The target is a flavoprotein from Chitinophagaceae.

Target sequence: MSKNLLAISGSIRAHSANTSVLKSLQTFAPEDIYIHLYEGIDQFPHFNPDITDVAQLKPVNDFRDQLRKADGIIICTPEYAFGLPGVLKNALDWLVSSGEFTDKPTATISASPLVTGADKAHAQLIQTLKVMGAKIPAGASLTIPTILKKLDDHGRVNDQSTIDDLTDLIDTLVEQMNQPVSYEL

Starting minibinder: SEEDEELLRELMKWYREMMRRFQAKNGPDRESPKAREYIAFLLDLMLEFVPPELEERLREMVRQ

Here is the predicted structure of the unmutated complex.
């Protein structure tokens, strides 16, 4: 009865607080939950619905295949200019019409060094995912303000309140994954 | 913009505190291999939050 989660960071940097948040979830998750961090959203072509060439779409189609296989999705994002990073928004644009998020249990996380915790980007992410049909349960969305103060000297999450909130988020997502599809809430 | 200036201020406050702690343990030399590696690590963490147009500005602030 193991479940597979696909984790997506809106940051492509080698050292990233948002990526570290996702990596820490493997420590807090129940033992029957496997979390895979997706890499490669920076390999996608700029969204253009006229592109049909299989070779150009290979990174996008690999991403789609991983999304289809996943029992749930977790996305963690910083904020640029009150919005999503362009690389993340571009990846989501490729998915609007193809249905991989339809009824997919999904959790959302945002993190910022500011007291706002990337709340504008977070709201944009939720709106985009809802348009795509994602199931985002109440309690599976977390904004992390002042994230840099919540990391140890090695960049790992070490703030107990944040660990508790992430644990609650994972438990909420797992509960949604165990429910029948398409109930209106 | 005012939002960009607040972001850079908060990042540099954090950076200076982390460097203060590092230097208390390791000495004040910013040019040692260990210091250069740590500065690069801290810079990567900060650059995650910075729009591309501000990246060089943050790098310059760290160099000073």
């Amino acid at each position: 009865m193991s479940k597979n989660l696909l984790a997506i960071s809106g940051s492509i940097r080698a050292h990233s607080a948002n990526t570290s948040v996702l990596k820490s979830l493997q420590t807090f998750a129940p033992e029957d939950i496997y979390i895979h961090l997706y890499e490669g959203i920076d390999q996608f072509p700029h969204f253009n619905p006229d592109i049909t060439d299989v070779a150009q779409l290979k990174p996008v189609n690999d991403f789609r295949d991983q999304l289809r296989k996943a029992d749930g999705i977790i996305i963690c994002t910083p904020e640029y200019a009150f919005g999503l990073p362009g690389v993340l928004k571009n990846a989501l644009d490729w998915l609007v019409s193809s249905g991989e998020f339809t009824d997919k249990p999904t959790a959302t996380i945002s993190a910022s060094p500011l007291v706002t915790g990337a709340d504008k980007a977070h709201a944009q992410l939720i709106q985009t995912l809802k348009v795509m049909g994602a199931k985002i349960p109440a309690g599976a969305s977390l904004t992390i303000p002042t994230i840099l103060k919540k990391l140890d000297d090695h960049g790992r999450v070490n703030d107990q309140s944040t660990i508790d909130d992430l644990t609650d988020l994972i438990d909420t997502l797992v509960e949604q994954m165990n429910q029948p599809v398409s109930y209106e809430l | 913009s005012e939002e960009d200036e607040e972001l850079l201020r908060e990042l540099m406050k954090w950076y200076r505190e982390m460097m203060r702690r590092f230097q208390a343990k390791n000495g004040p030399d910013r040019e040692s291999p260990k210091a250069r590696e740590y500065i690069a690590f801290l810079l990567d963490l900060m650059l995650e939050f910075v729009p591309p147009e501000l990246e060089e500005r943050l790098r310059e602030m760290v160099r000073q």

Nothing here was measured in a lab: the structures and the effect of every mutation are computer predictions.

## L45A

What happens when the binder's Leu45, in helix 2, becomes alanine? The mutant underperforms the starting design in silico. Leucine rests against the target's His15 and Ser16, while alanine only grazes His15, so the small side chain probably leaves this spot underfilled. The starting design remains the incumbent.

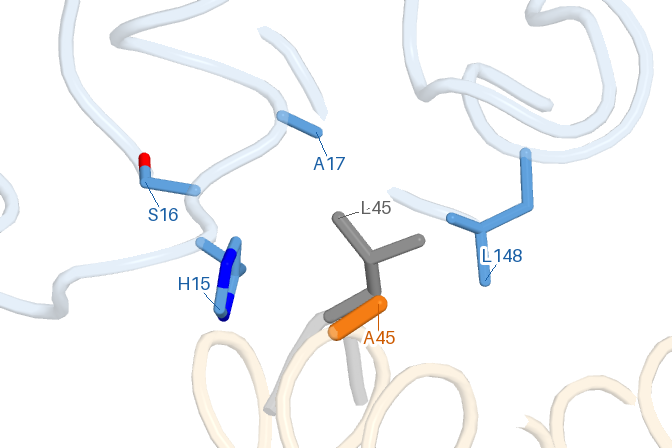
L45A beside the target's His15 and Ser16, with the old side chain gray, the new one orange and target residues blue. Each close-up shows one of several predicted models, with close polar atoms joined by dashes; only those that persist from model to model count as bonds in the text.

## F22H

How does the binder respond to F22H in helix 1? In silico, it performs about the same. Neither ring makes steady contact with the target, which may be why the added polarity matters little. The incumbent keeps Phe22.

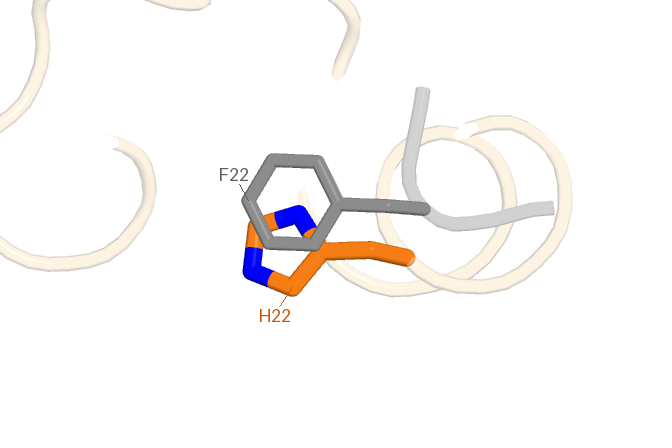
F22H, with no target residue near enough to be drawn.

## E6R and M46A

What about E6R in helix 1 together with M46A in helix 2? This mutant outperforms the incumbent in silico and replaces it. Glu6 lay against the target's Leu114, which arginine hardly reaches, and position 46 has no steady contact before or after. The binder's Tyr38 gains a hydrogen bond to the backbone of the target's Asp153, but neither mutation clearly accounts for the improvement.

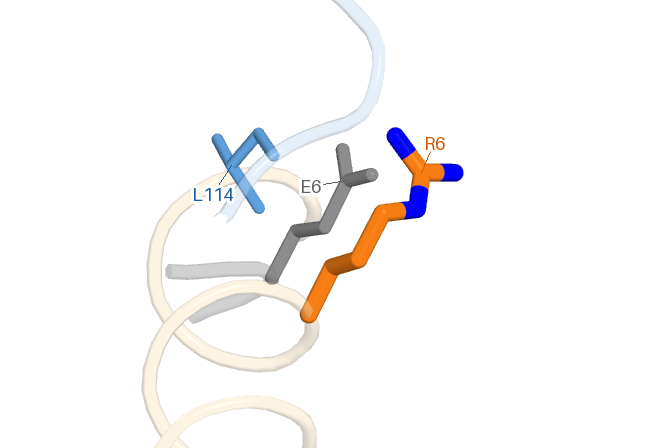
E6R near the target's Leu114.

## R6I and Y38F

How do R6I in helix 1 and Y38F in helix 2 fare? Together they outperform the incumbent in silico, and both are carried forward. Isoleucine, like arginine, only brushes the target's Leu114. Tyr38 hydrogen-bonded to the backbone of the target's Asp153, whereas phenylalanine, lacking the hydroxyl, packs against that residue. Packing may serve better here, though the gain could come from either mutation.

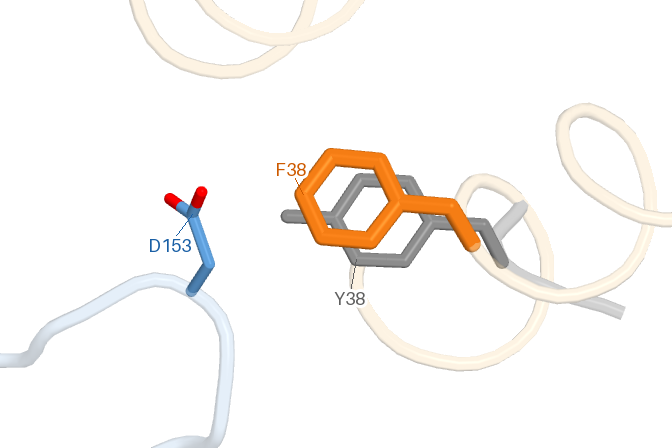
Y38F beside the target's Asp153.

## K13E

What does reversing a charge in helix 1 with K13E do? The mutant outperforms the incumbent in silico and takes over. The binder's Lys13 sat close to the target's Lys149, putting two positive charges together. Glutamate makes only glancing contact with Lys149, so the likely benefit is relief from repulsion.

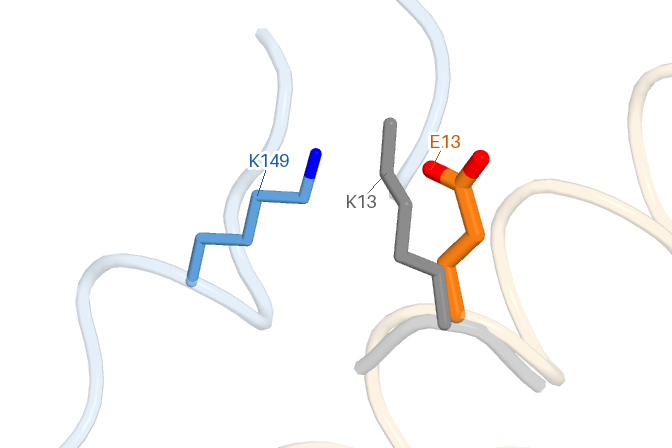
K13E near the target's Lys149.

## F38R and L45M

What comes of pairing F38R with L45M in helix 2? The pair underperforms in silico and is dropped. Arginine still packs against the target's Asp153 and adds a hydrogen bond to its backbone, while methionine keeps the target's His15 and Ser16 and also reaches Ala17. These contacts don't explain the decline, although elsewhere the binder's Met18 loses touch with Asp153 and its Arg59 nears the target's like-charged Arg13.

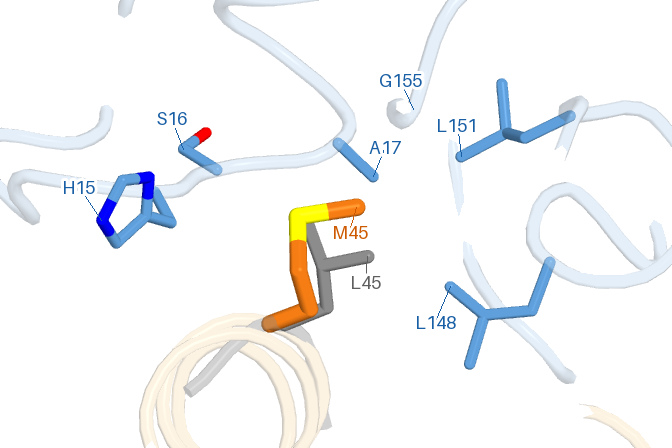
L45M among the target's His15, Ser16, Ala17 and Leu148.

## L45I and E48S

What if helix 2 carries L45I and E48S? In silico, the mutant underperforms by a wide margin, and the incumbent stays. Glu48 hydrogen-bonds to the target's Ser16 and Asn18 and to the backbone of Ala17 and Asn18, whose NH groups suit a carboxylate. Serine loses all of these, keeping its own backbone bond to the target's Tyr80. Isoleucine holds on to the target's His15 but not Ser16. Both losses may contribute.

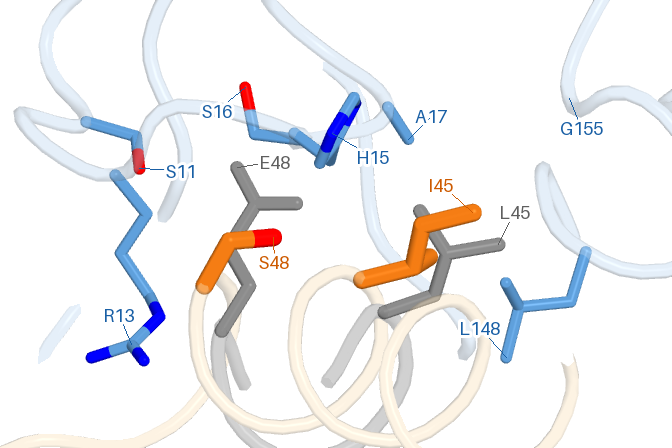
E48S and L45I near the target's Ser11, Arg13, His15 and Ser16.

## W14F and E48D

How does the binder take W14F in helix 1 with E48D in helix 2? It underperforms the incumbent heavily in silico, so neither is kept. Phenylalanine still packs against the target's Leu148 but lacks the ring NH that tryptophan offers to its backbone. Aspartate, one carbon shorter than glutamate, hydrogen-bonds to the target's Ser11, Ser16 and Tyr80 but misses Ala17 and Asn18. Reach may matter as well as charge, though the two mutations are confounded.

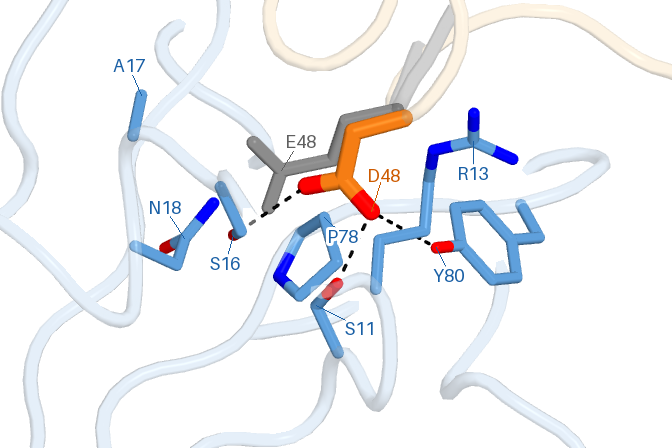
E48D among the target's Ser11, Ser16, Ala17, Asn18 and Tyr80.

## L7A and L45I

Where do L7A in helix 1 and L45I in helix 2 leave the design? Far behind the incumbent in silico, so both leucines stay. Alanine gives up most of Leu7's hydrophobic contact with the target's Leu114. Isoleucine again loses the target's Ser16, perhaps because it branches closer to the backbone than leucine does. The cost can't be divided between them.

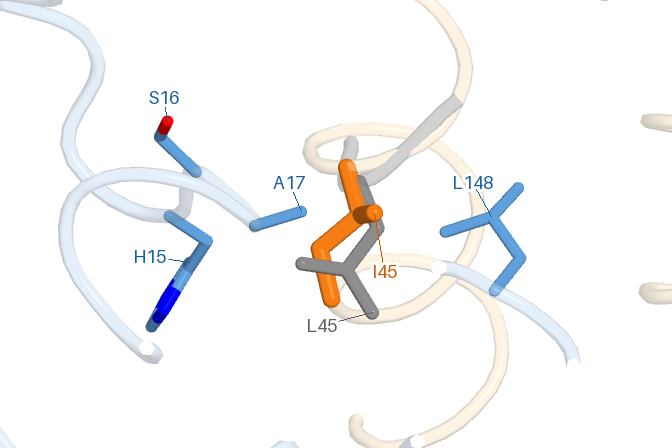
L45I beside the target's His15, Ser16, Ala17 and Leu148.

## F38R

What does F38R do alone? It underperforms in silico, and Phe38 stays. Arginine packs against the target's Asp153, hydrogen-bonds to its backbone and forms a salt bridge with it, so the contacts offer no explanation. Possibly the bridge fails to repay the cost of restraining a flexible, well-hydrated side chain. This also means L45M need not have caused the earlier pair's decline.

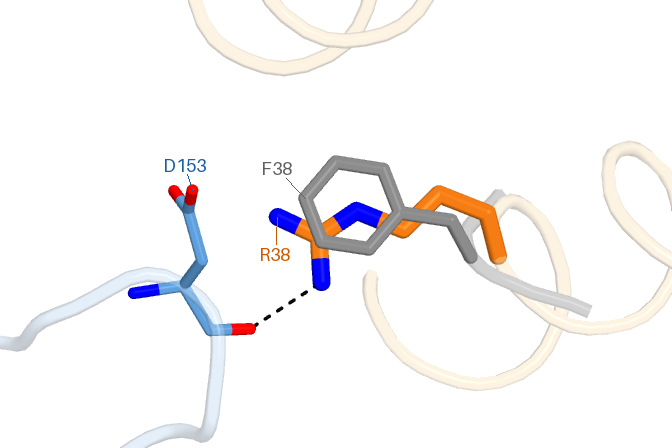
F38R beside the target's Asp153.

## F49W

What is the effect of F49W in helix 2? The incumbent outperforms this mutant in silico and stands. Phe49 sits in a largely hydrophobic pocket formed by the target's Ala17, Pro78, Ser112, Pro113, Ile147 and Leu148. Tryptophan keeps all but Pro78, and the binder's neighboring Glu48 loses its bond to the Ala17 backbone. The larger ring seems to fit less well and disturb its neighbor.

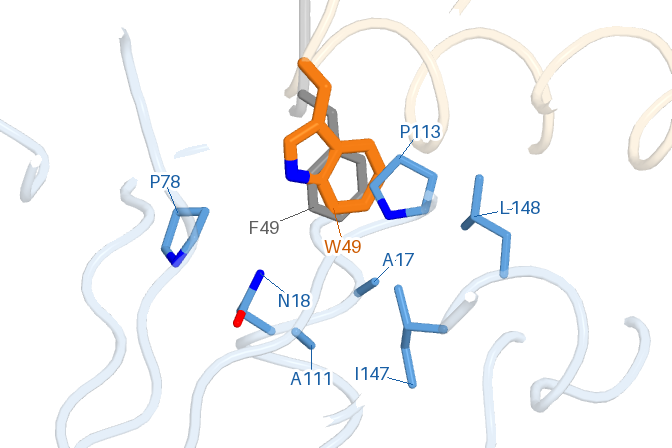
F49W among the target's Ala17, Pro78, Pro113, Ile147 and Leu148.

## L45Q

How does a polar side chain at position 45, L45Q, compare? It underperforms in silico and is set aside. Glutamine touches the target's His15 but loses Ser16, as alanine and isoleucine did. The site appears to favor leucine's particular mix of shape and hydrophobicity.

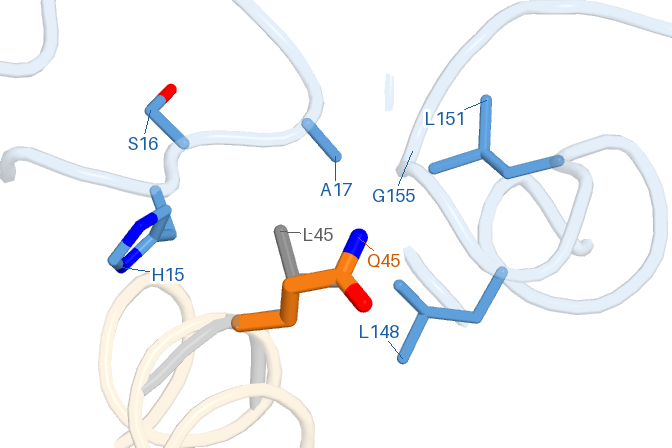
L45Q near the target's His15, Ser16, Ala17 and Leu148.

## E48W

What follows from E48W? The mutant underperforms in silico, leaving Glu48 in place. Tryptophan hydrogen-bonds to the target's Ser9 and finds new packing against Ala14, Cys76 and Thr77, but gives up glutamate's bonds to Ser16, Ala17 and Asn18. The binder also shifts, losing the salt bridge from its Glu10 to the target's Lys149 and the bond from its Trp14 to the target's Leu148. Bulk apparently cannot replace the polar network.

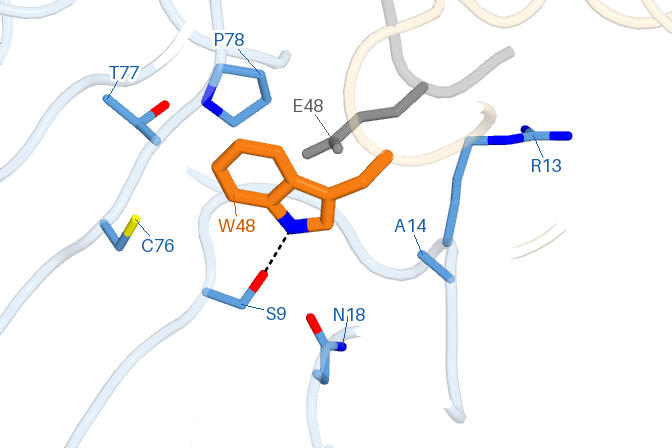
E48W among the target's Ser9, Ala14, Cys76, Thr77 and Pro78.

## M18Y and F49Q

What results from M18Y in helix 1 plus F49Q in helix 2? The mutant underperforms severely in silico and is discarded. Met18 packed against the target's Asp153 and Phe49 filled the hydrophobic pocket, but the mutant cannot be placed reliably, so its contacts are unknown. A polar amide in that pocket is a plausible cause, though the tyrosine may also contribute.

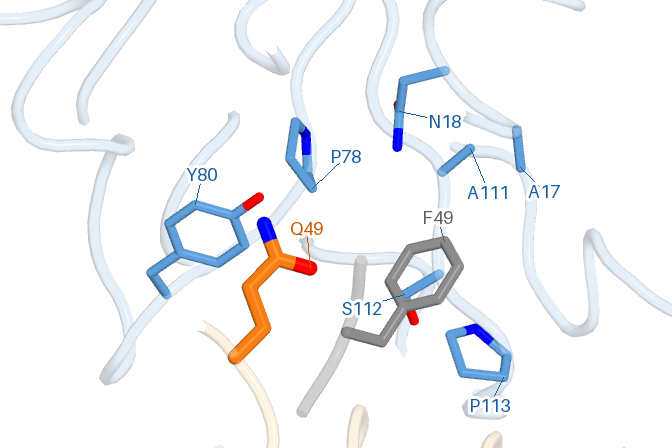
F49Q laid onto the earlier design's pose, near the target's Ala17, Pro78, Ser112 and Pro113.

## E3G

What happens with E3G at the start of helix 1? The mutant is roughly level with the incumbent in silico, and Glu3 is retained. Glutamate only skimmed the target's Phe82, and glycine has no steady contact, so there was probably little to lose.

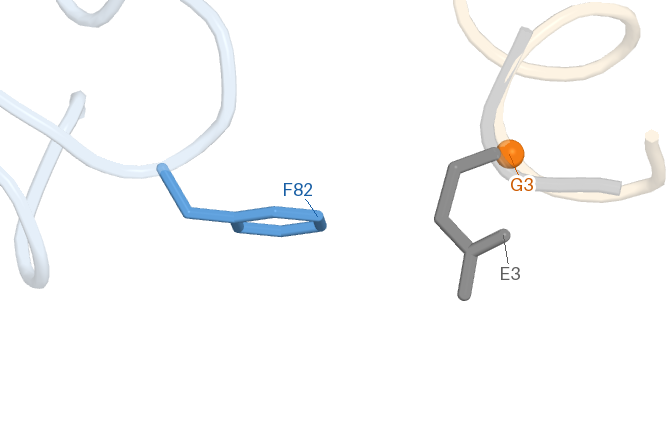
E3G near the target's Phe82.

## M18E and F41S

How do M18E in helix 1 and F41S in helix 2 perform? In silico they underperform the incumbent by a long way and are rejected. Met18 lay against the target's Asp153, and Phe41 against its His15 and His154; neither replacement makes steady contact. Serine is probably too small to span the histidines, and glutamate may be repelled by Asp153, but neither mutation was tried alone.

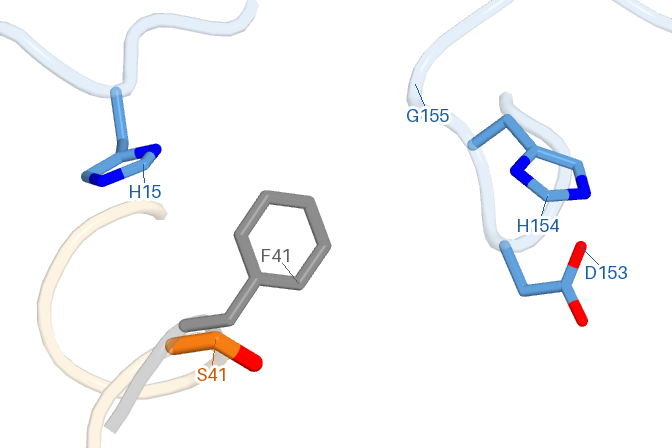
F41S near the target's His15, Asp153 and His154.

## K25Y and F49Y

What about two tyrosines, K25Y in helix 1 and F49Y in helix 2? The mutant falls far short in silico, and the incumbent holds. Position 25 has no steady contact either way. Tyr49 hydrogen-bonds to the target's Asn18 and keeps Ser112 and Pro113, but loses Ala17, Pro78, Ile147 and Leu148. The hydroxyl may pull the ring away from the pocket's hydrophobic walls, making F49Y the likelier, though unproven, cause.

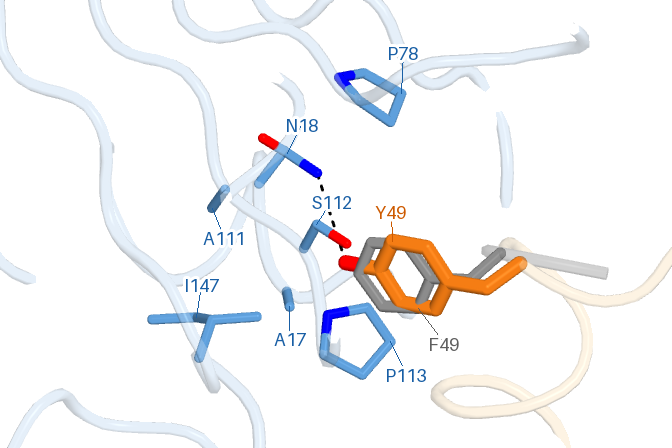
F49Y among the target's Ala17, Asn18, Ser112, Pro113 and Ile147.

## W14F

What does W14F do by itself? It underperforms in silico, so Trp14 stays. Phenylalanine keeps the packing against the target's Leu148 but loses the hydrogen bond to its backbone, and the binder's Glu48 and Phe49 also shed contacts. That bond may help seat the whole binder. The drop is smaller than with E48D included, suggesting that aspartate carried its own cost.

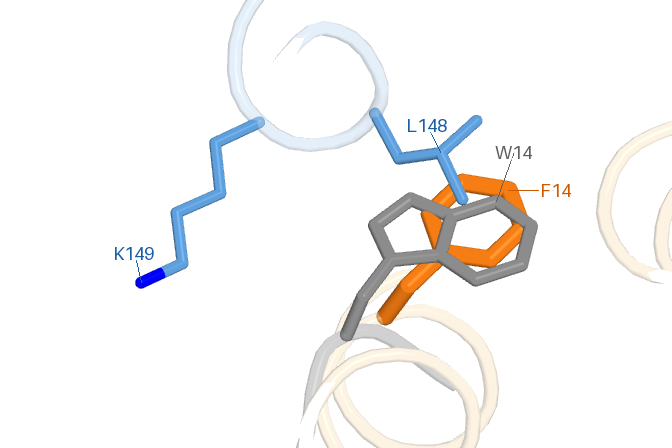
W14F beside the target's Leu148 and Lys149.

## What the target wants

The best design carries E6I, K13E, Y38F and M46A. It far outperforms the starting design in silico, with a confidently predicted interface.

Final minibinder: SEEDEILLRELMEWYREMMRRFQAKNGPDRESPKAREFIAFLLDLALEFVPPELEERLREMVRQ

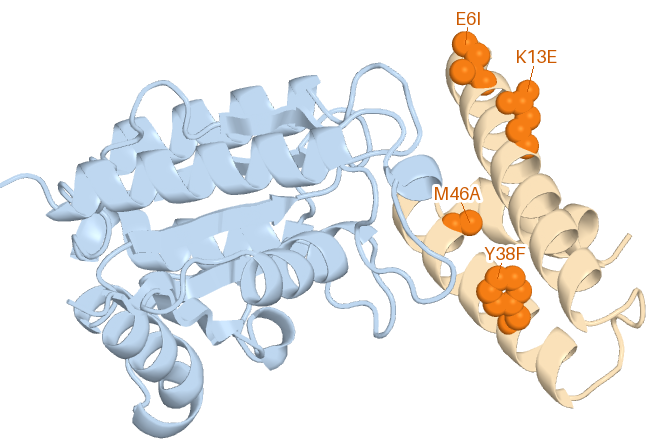
The final complex, with the target pale blue, the binder pale orange and side chains that differ from the start shown as orange spheres.

The predictions favor an interface centered on the binder's helix 2. Position 48 wants glutamate, long enough to hydrogen-bond with the target from Ser16 to Asn18. Position 49 wants phenylalanine in the hydrophobic pocket, and position 45 wants leucine against the target's His15 and Ser16. At position 38, phenylalanine is preferred to arginine, even beside the target's Asp153. The binder's Asp44, never mutated, adds a salt bridge to the target's Arg13.

On helix 1, the predictions favor tryptophan at position 14, bonded to the backbone of the target's Leu148, and glutamates at 10 and 13 near its Lys149. The binder's hydrophobic Leu7, Met18 and Phe41 look worth keeping, though they were only changed in pairs, while positions 3 and 22 tolerated the substitutions tried.

The things to avoid are a positive charge facing the target's Lys149, a shorter or bulkier side chain at binder position 48, a larger or more polar one at 49, and a small or polar one at 45.